Design review of a nanobody against an octopus 2-aminoethanethiol dioxygenase-like protein

The target is a 2-aminoethanethiol dioxygenase-like protein from Octopus vulgaris, possibly a single domain of it, and the binder is a 120-residue nanobody. All structures here are computed, and whether each change helps or hurts binding is a prediction that no measurement has confirmed.

Target sequence: MSLLQLIGKAAYKCILSSNKKSDFQELKNLFSRVQKSDLNFTACSDYDLDKYRQIFLQIFEDTKIMAFIVILAENARIPLHDHHQMNGFVKIIEGCAKVETFTPVKEGRSPSEIICRRELEGEITSETKSCLTLSPNFGNIHQLSAINGPCAFFDILFPPYESDCLADIWKDIRERIKYRGKIFWGKANIGNFGFEWIDG

Starting nanobody: QVQLQESGGGLVQAGGSLRLSCAASGSIYIPSSMGWYRQAPGKQRELVAHSFFLGIAIYADSVKGRFTISRDNAKNTVYLQMNSLKPEDTAVYYCNARFFDGLPGMLSYWGQGTQVTVSS

In silico complex, binder last:
Amino acid sequence: MSLLQLIGKAAYKCILSSNKKSDFQELKNLFSRVQKSDLNFTACSDYDLDKYRQIFLQIFEDTKIMAFIVILAENARIPLHDHHQMNGFVKIIEGCAKVETFTPVKEGRSPSEIICRRELEGEITSETKSCLTLSPNFGNIHQLSAINGPCAFFDILFPPYESDCLADIWKDIRERIKYRGKIFWGKANIGNFGFEWIDG
Amino acid sequence: QVQLQESGGGLVQAGGSLRLSCAASGSIYIPSSMGWYRQAPGKQRELVAHSFFLGIAIYADSVKGRFTISRDNAKNTVYLQMNSLKPEDTAVYYCNARFFDGLPGMLSYWGQGTQVTVSS
Repeated sequence: MSLLQLIGKAAYKCILSSNKKSDFQELKNLFSRVQKSDLNFTACSDYDLDKYRQIFLQIFEDTKIMAFIVILAENARIPLHDHHQMNGFVKIIEGCAKVETFTPVKEGRSPSEIICRRELEGEITSETKSCLTLSPNFGNIHQLSAINGPCAFFDILFPPYESDCLADIWKDIRERIKYRGKIFWGKANIGNFGFEWIDG
Repeated sequence: QVQLQESGGGLVQAGGSLRLSCAASGSIYIPSSMGWYRQAPGKQRELVAHSFFLGIAIYADSVKGRFTISRDNAKNTVYLQMNSLKPEDTAVYYCNARFFDGLPGMLSYWGQGTQVTVSS
């Protein structure tokens, strides 16, 4: 059984057990071992990154799981965003990414502000042993950018975005941001909680 | 703005073959996946085949072994080779393309459809 088949089975197990801690940890351990050879992925340079600064290659989707390889041209980024009620795993398979992840703690001064705890800030590479994780209550707000060249990462999400519902969710999120002002992430006042103000 | 151009439909005798094609244009993003769906009069739109990257595709049970989906990524084009056609394959066939536009999540775009008619 291939590593990807084992990951798929472990993800279904997590879904069926409502993310029991041991099942989540098993999936995290398996996902952390992924390399580009497990994906038949050769190189970022196989893609026209001058024309397409961000490339999302959908690898799989069914009613329970969605999986991608994402390729970013140097200095391209996936801007700060959330994953509404999703669990996710991200493994860098080529290059280096600058990553920030956050967990919401409370609302800020206005409805367009949210105070977060920063869970991670750093540079991760294909040599990094562990994967990134997110869940509805941990690290579900993040941004990534490719640094020192292009970057590729393998990503699974569950549950998946619904096809037509994903269009409505994306539209709703984008329209909320557009009509309700900027969403920005203030620095928390308490202890070691923190994230920097991000305009955007 | 994203546009999908289908072609290759038509009238064919049972047991015959057709090849559908659909090219995506008008986006600064590559389609994240592409597929074919069909709708017969009075019925709901149903999956025929959906092509993912790295040689992965899914098929409706009713077409497995007869239909083959493939992609030309350089042209952002998806193809459906339909062999051993049956009268029950008669439907309007719609191309679907899924895109990301810089944020997580997908937008679905649909073509106008191409008629496939299989006579006995």

Numbering is sequential along each chain and follows no antibody scheme. The site centres on a target strand running from Gln54 to Glu61, which offers backbone hydrogen-bonding groups, hydrophobic side chains such as Phe56 and Ile59, and the polar Gln58 and Glu61. Met66 and Phe68 lie alongside, with Tyr52 to one side and Pro79, His81 and Trp170 farther out. The nanobody starts with CDR1 and CDR2 along the strand and CDR3 reaching across to the outer residues. Each round mutates the running best and is compared with it.

Round 1. The variant with Phe52 to Arg in CDR2 and Phe100 to Tyr in CDR3 is predicted to lose a great deal of affinity. Binder Phe52 normally lies along the target from Gln58 to Glu61, while Phe100 rests against target Phe56 and Phe68. The variant cannot be placed reliably, so its contacts are unknown. A flexible, charged arginine may be a poor substitute for a flat ring, even near Glu61, but this round cannot separate the mutations. Neither is kept.

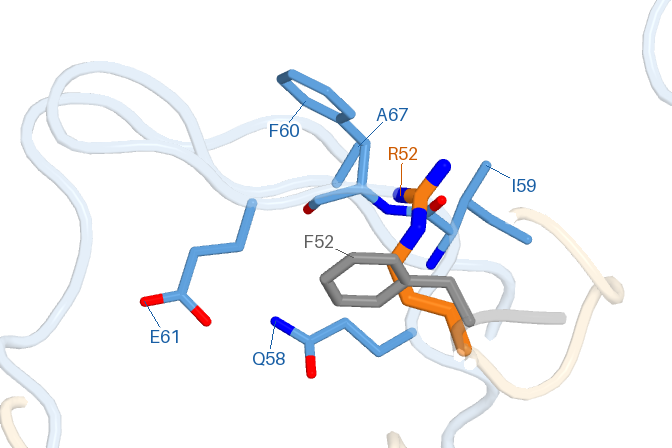
Phe52 to Arg, overlaid on the earlier pose beside target Gln58 to Glu61, with the old side chain gray, the new one orange and target residues blue. Dashes in these pictures mark polar contacts in a single prediction; the text follows the consensus of the predictions, so the two can differ.

Round 2. When Arg98 to Thr is modeled in CDR3, the complex is strongly destabilized. Binder Arg98 forms a salt bridge with target Glu61, and threonine has neither the charge nor the reach to replace it. No dependable pose emerges, but the lost bridge is a likely cause. Arg98 stays.

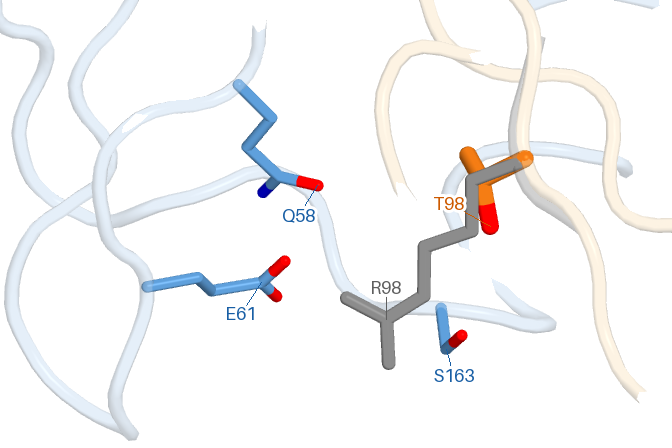
Arg98 to Thr, overlaid on the earlier pose near target Gln58, Glu61 and Ser163.

Round 3. After Ser32 to Arg in CDR1 and Phe53 to Tyr in CDR2, the modeled interface is plausibly far less stable. Binder Ser32 hydrogen-bonds to the backbone of target Phe56, Phe53 leans on target Leu57, and both pair their backbones with target Gln58. The variant's position is uncertain. Arginine may be too large so close to the strand, though the added hydroxyl at 53 could also contribute. Both are dropped.

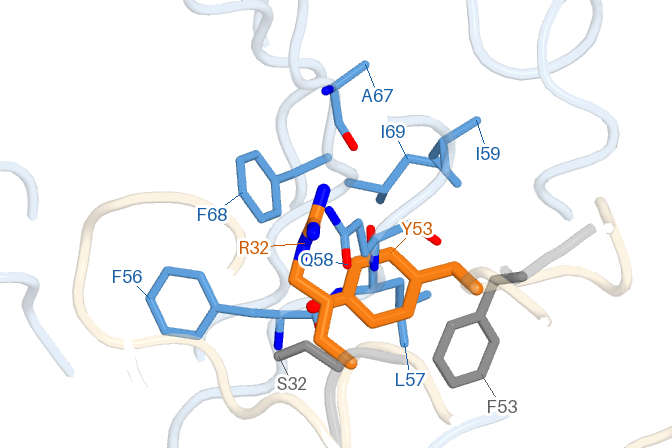
Ser32 to Arg and Phe53 to Tyr, overlaid on the earlier pose beside target Phe56 to Ile59.

Round 4. The predicted affinity conferred by Phe52 to Ile with Leu103 to Ile in CDR3 trails far behind that of the running best. Binder Leu103 originally sits against target Pro79, Trp170 and Arg174, and the model finds no convincing arrangement for the variant. Isoleucine keeps position 52 hydrophobic but lacks the broad ring, which may matter, although the change at 103 confounds that reading. The starting design remains the running best.

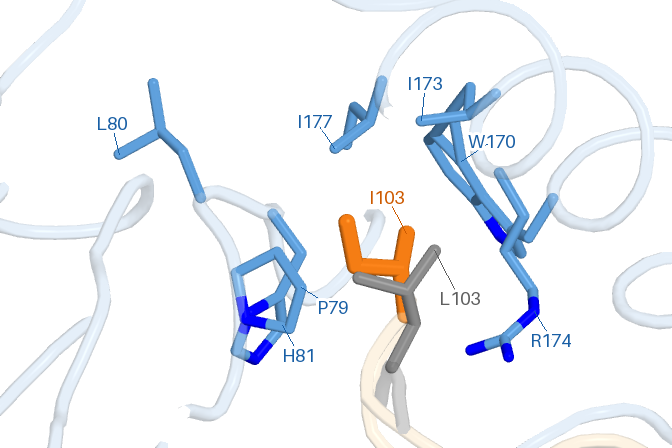
Leu103 to Ile near target Pro79, His81, Trp170 and Arg174.

Round 5. If you make Gly105 to Pro in CDR3, predicted binding stays about where it is. The glycine only grazes target Tyr161 and Trp170, whereas proline settles against Tyr161. The pose shifts, bringing binder Met106 onto target Phe68 but taking Leu103 off target Trp170 and Arg174, and Pro104 off target His83. The gains and losses appear to cancel, and the mutation is not kept.

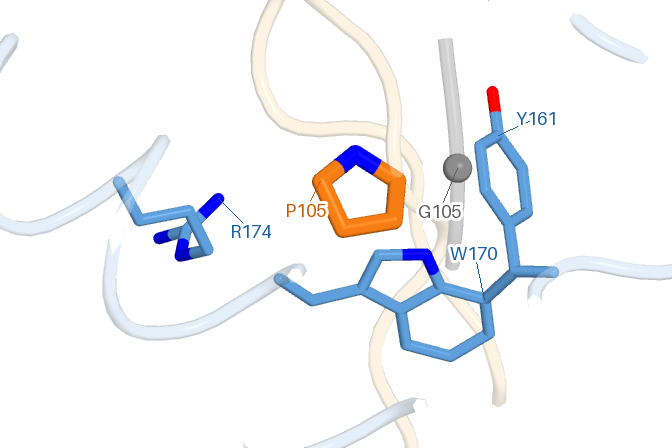
Gly105 to Pro near target Tyr161, Trp170 and Arg174.

Round 6. The variant with Ser32 to Gly and Phe100 to Leu is predicted to lose affinity. Glycine preserves the backbone pairing with target Gln58 but gives up serine's hydrogen bond to target Phe56. Leucine still meets Phe56, exchanging target Phe68 for Val70. As the binder moves, its Asp101 also loses a salt bridge to target Arg174. Either smaller side chain could loosen the fit, and both are discarded.

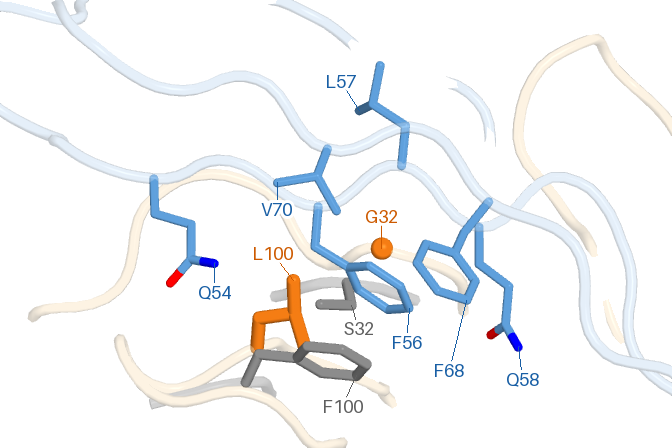
Ser32 to Gly and Phe100 to Leu near target Phe56, Gln58, Phe68 and Val70.

Round 7. When Gly102 to Leu is modeled in CDR3, the stability of the complex is essentially unaffected. Leucine reaches target Ile78, His81 and Trp185, where glycine offers little contact. However, the pose moves, CDR1 rearranges around target Tyr52, and binder Asp101 parts from target Arg174. The new hydrophobic contact seems to be offset by these adjustments, so the running best is unchanged.

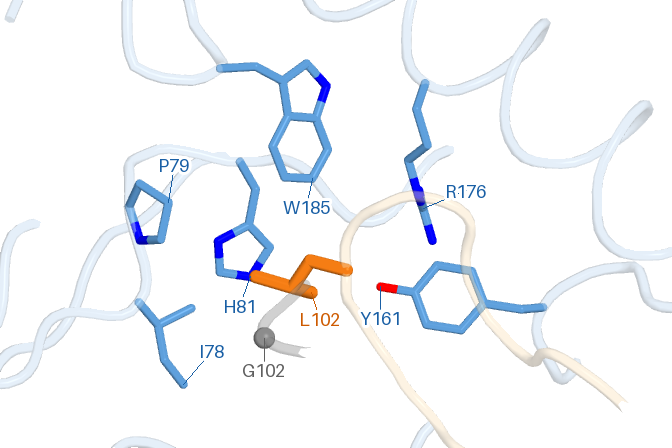
Gly102 to Leu near target Ile78, His81 and Trp185, with the old binder overlaid on the new pose.

Round 8. After Pro104 to Tyr and Ser108 to Ala, both in CDR3, the modeled interface is plausibly more stable. Local contacts do not explain this. Proline touches target His81, His83 and Trp170, while tyrosine only brushes Arg176, and position 108 loses its faint contact with target Ser163 and Asp164. In the shifted pose, binder Tyr29 gains target Tyr52 and Phe100 gains target Gln58, although the Asp101 salt bridge goes. Removing proline may let the loop settle differently, but neither mutation is tested alone. Both enter the running best.

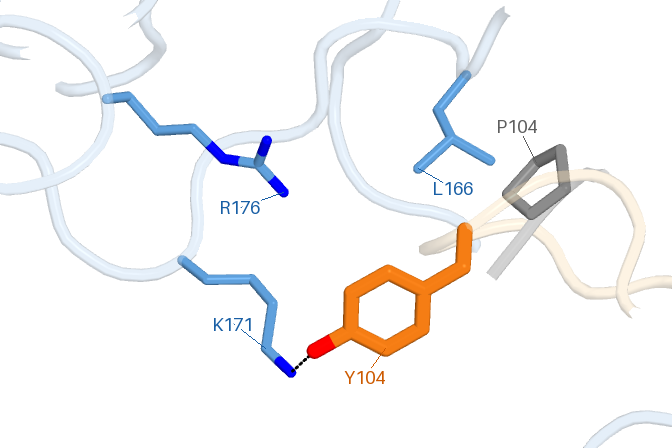
Pro104 to Tyr near target Leu166, Lys171 and Arg176, with the old binder overlaid on the new pose.

Round 9. The predicted affinity conferred by Phe100 to Tyr with Met106 to Arg in CDR3 roughly equals that of the running best. Tyrosine keeps the ring's contacts with target Phe56, Gln58, Met66 and Phe68, and adds hydrogen bonds to Gln58 and Glu61. Arginine forms a salt bridge with the same Glu61, where methionine has no lasting contact. The pose shifts and binder Ile56 leaves target Ile59. The new polar contacts bring no net benefit, perhaps because they compete for one carboxylate, and the pair is not kept.

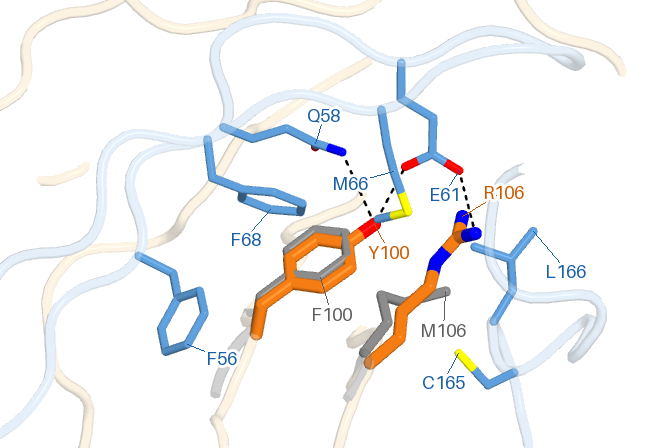
Phe100 to Tyr and Met106 to Arg near target Phe56, Gln58, Glu61 and Phe68.

Round 10. If you make Ser32 to Trp and Leu103 to Phe, predicted binding falls sharply. Binder Leu103 has no persistent target contact in the running best, while Ser32 still bonds to the backbone of target Phe56 and Gln58. The variant has no trustworthy pose. Crowding at position 32 would fit both this round and round 3, though neither isolates it. Both mutations are dropped.

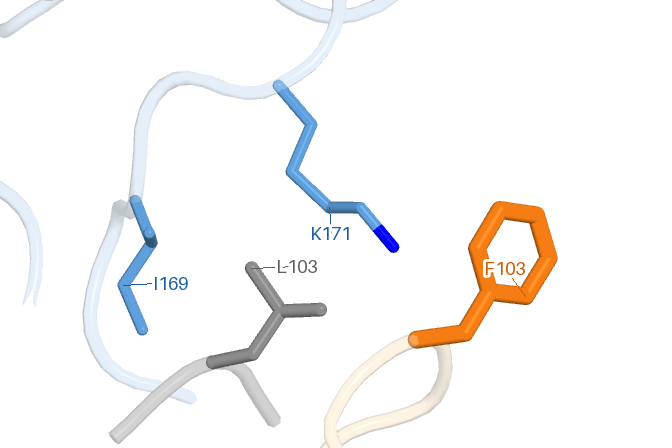
Leu103 to Phe, overlaid on the earlier pose near target Ile169 and Lys171.

Round 11. The variant with Tyr29 to Phe in CDR1 and Leu103 to Gly is predicted to lose affinity. Without its hydroxyl, the ring at 29 moves from target Tyr52 to Gln54, and binder Phe52 loses target Phe60 in the altered pose. Position 103 makes no stable contact before or after, so any cost of glycine would probably come through loop flexibility. Neither mutation is kept.

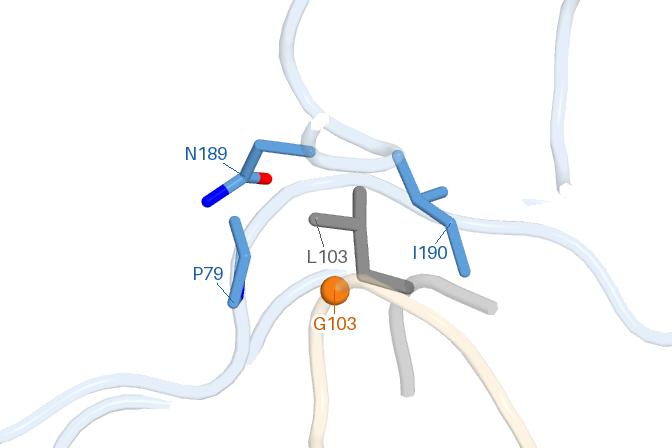
Leu103 to Gly near target Pro79, Asn189 and Ile190, with the old binder overlaid on the new pose.

Round 12. When Ile28 to Leu in CDR1 and Phe52 to Trp are modeled, the complex is strongly destabilized, and its arrangement becomes unreliable. Binder Ile28 only skims target Tyr52, whereas Phe52 covers the target from Gln58 to Glu61. That makes the larger tryptophan ring the likelier cause, suggesting that aromatic character alone is not enough here. Both are discarded.

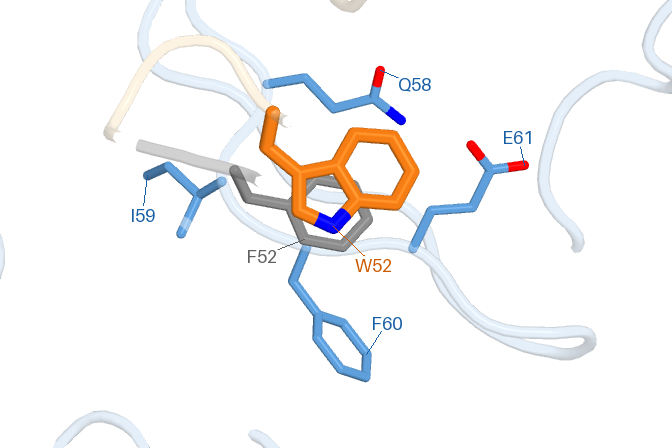
Phe52 to Trp beside target Gln58, Ile59, Phe60 and Glu61.

Round 13. After Leu54 to Met in CDR2 and Gly102 to Ala, the modeled interface is plausibly more stable. Leucine touches target Leu39 and Ile59. Methionine gives up Leu39 but lies against Leu57, Gln58, Ile59 and Ile69, and its backbone pairs with Gln58, so an unbranched, flexible chain may follow the strand better. Alanine keeps glycine's backbone hydrogen bond to target Gln54 and adds contact with Ile78. Binder Ile56 loses target Ile59. Either mutation could supply the gain, and both join the running best.

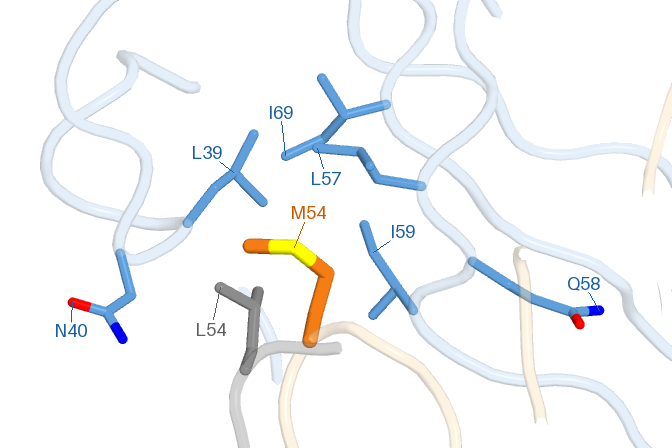
Leu54 to Met among target Leu39, Leu57, Gln58, Ile59 and Ile69.

Round 14. The predicted affinity conferred by Tyr29 to Asn with Leu103 to Ile trails that of the running best. Binder Tyr29 by now hydrogen-bonds to the backbone of target Asp48 and rests on Asp48, Tyr52 and Ile55. Asparagine keeps Tyr52 but bonds to the backbone of target Gln54 instead. Isoleucine adds target His81 to leucine's contact with Pro79. The pose shifts, and binder Met54 loses its backbone pairing with target Gln58, which may outweigh the additions. Neither is kept.

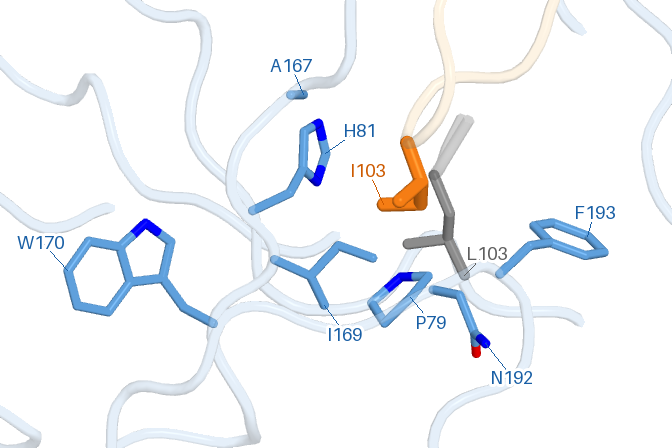
Leu103 to Ile near target Pro79, His81 and Trp170.

Round 15. If you make Tyr29 to Glu and Gly105 to Ala, predicted binding goes down. Glutamate gives up nearly all of tyrosine's contacts and may be repelled by target Asp48. Alanine reaches target Arg174, where glycine has no regular partner, but the pose moves and binder Met54 again separates from target Leu57 and Gln58. The resemblance to round 14 suggests that Tyr29 helps hold CDR2 in place. Both mutations are dropped.

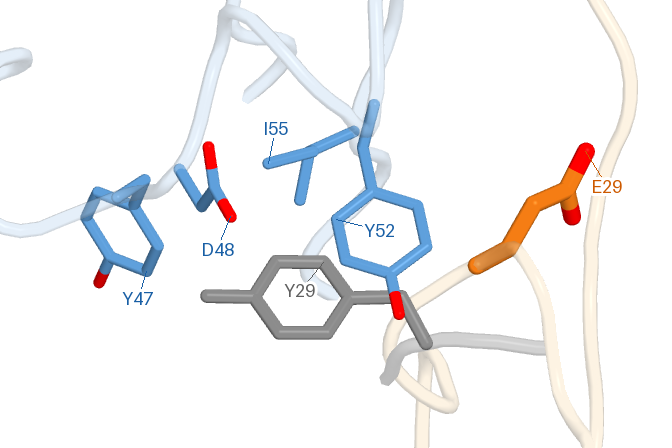
Tyr29 to Glu near target Tyr47, Asp48, Tyr52 and Ile55.

Round 16. The Phe100 to Tyr variant is predicted to gain affinity. The ring keeps target Phe56, Met66 and Phe68 and adds Gln58 and Tyr161, while the side chain now hydrogen-bonds to Gln58 and Glu61. Tyrosine appears to suit a hydrophobic patch with a polar rim, and it is kept. Its partner mutations may have masked this benefit in rounds 1 and 9, although those rounds also start from different designs.

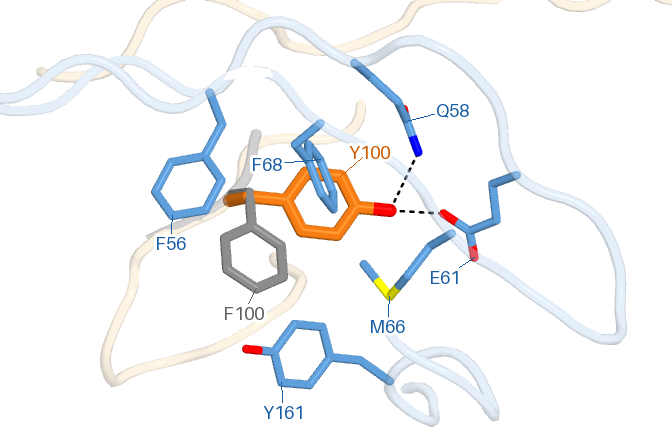
Phe100 to Tyr among target Phe56, Gln58, Glu61, Met66, Phe68 and Tyr161.

The best design overall carries Leu54 to Met, Phe100 to Tyr, Gly102 to Ala, Pro104 to Tyr and Ser108 to Ala. It is predicted to bind far better than the starting nanobody, and its interface is modeled with confidence.

Final nanobody: QVQLQESGGGLVQAGGSLRLSCAASGSIYIPSSMGWYRQAPGKQRELVAHSFFMGIAIYADSVKGRFTISRDNAKNTVYLQMNSLKPEDTAVYYCNARFYDALYGMLAYWGQGTQVTVSS

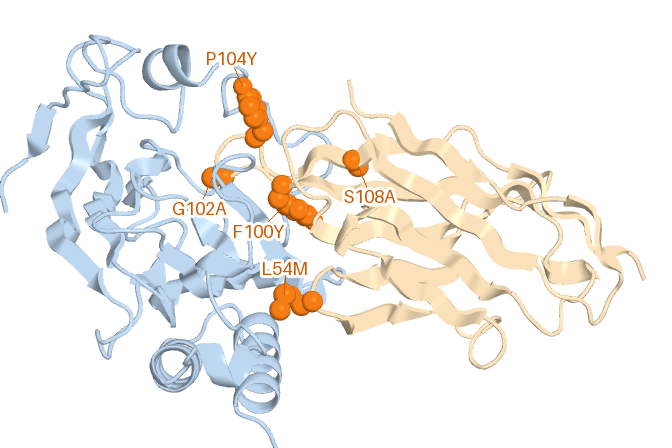
The whole final complex, with the target pale blue, the binder pale orange and side chains that differ from the start shown as orange spheres.

The predictions favor a binder that follows the target strand closely, especially around Gln58. On the binder, that means a small hydrogen-bonding serine at 32, phenylalanine at 52, and backbone pairing from Phe53 and a flexible, hydrophobic Met54. Ile30 and Ser33 also contact the strand but are never varied. The clearest isolated gain is tyrosine at 100, whose ring covers target Phe56, Met66 and Phe68 while its hydroxyl can reach Gln58 and Glu61. Alanine at 102 fits against target Ile78, and Tyr104, which ends up on target Trp170, is favored together with Ala108.

The predictions also favor keeping binder Arg98 and Tyr29, although neither is among the final model's main contacts. They argue against bulky residues or glycine at 32, against replacing Phe52, and against leucine at 100, with the caution that all of these come from paired mutations. Added contacts at the edge of the site, such as those from leucine at 102 or proline at 105, bring no predicted gain when the pose shifts and other contacts are lost.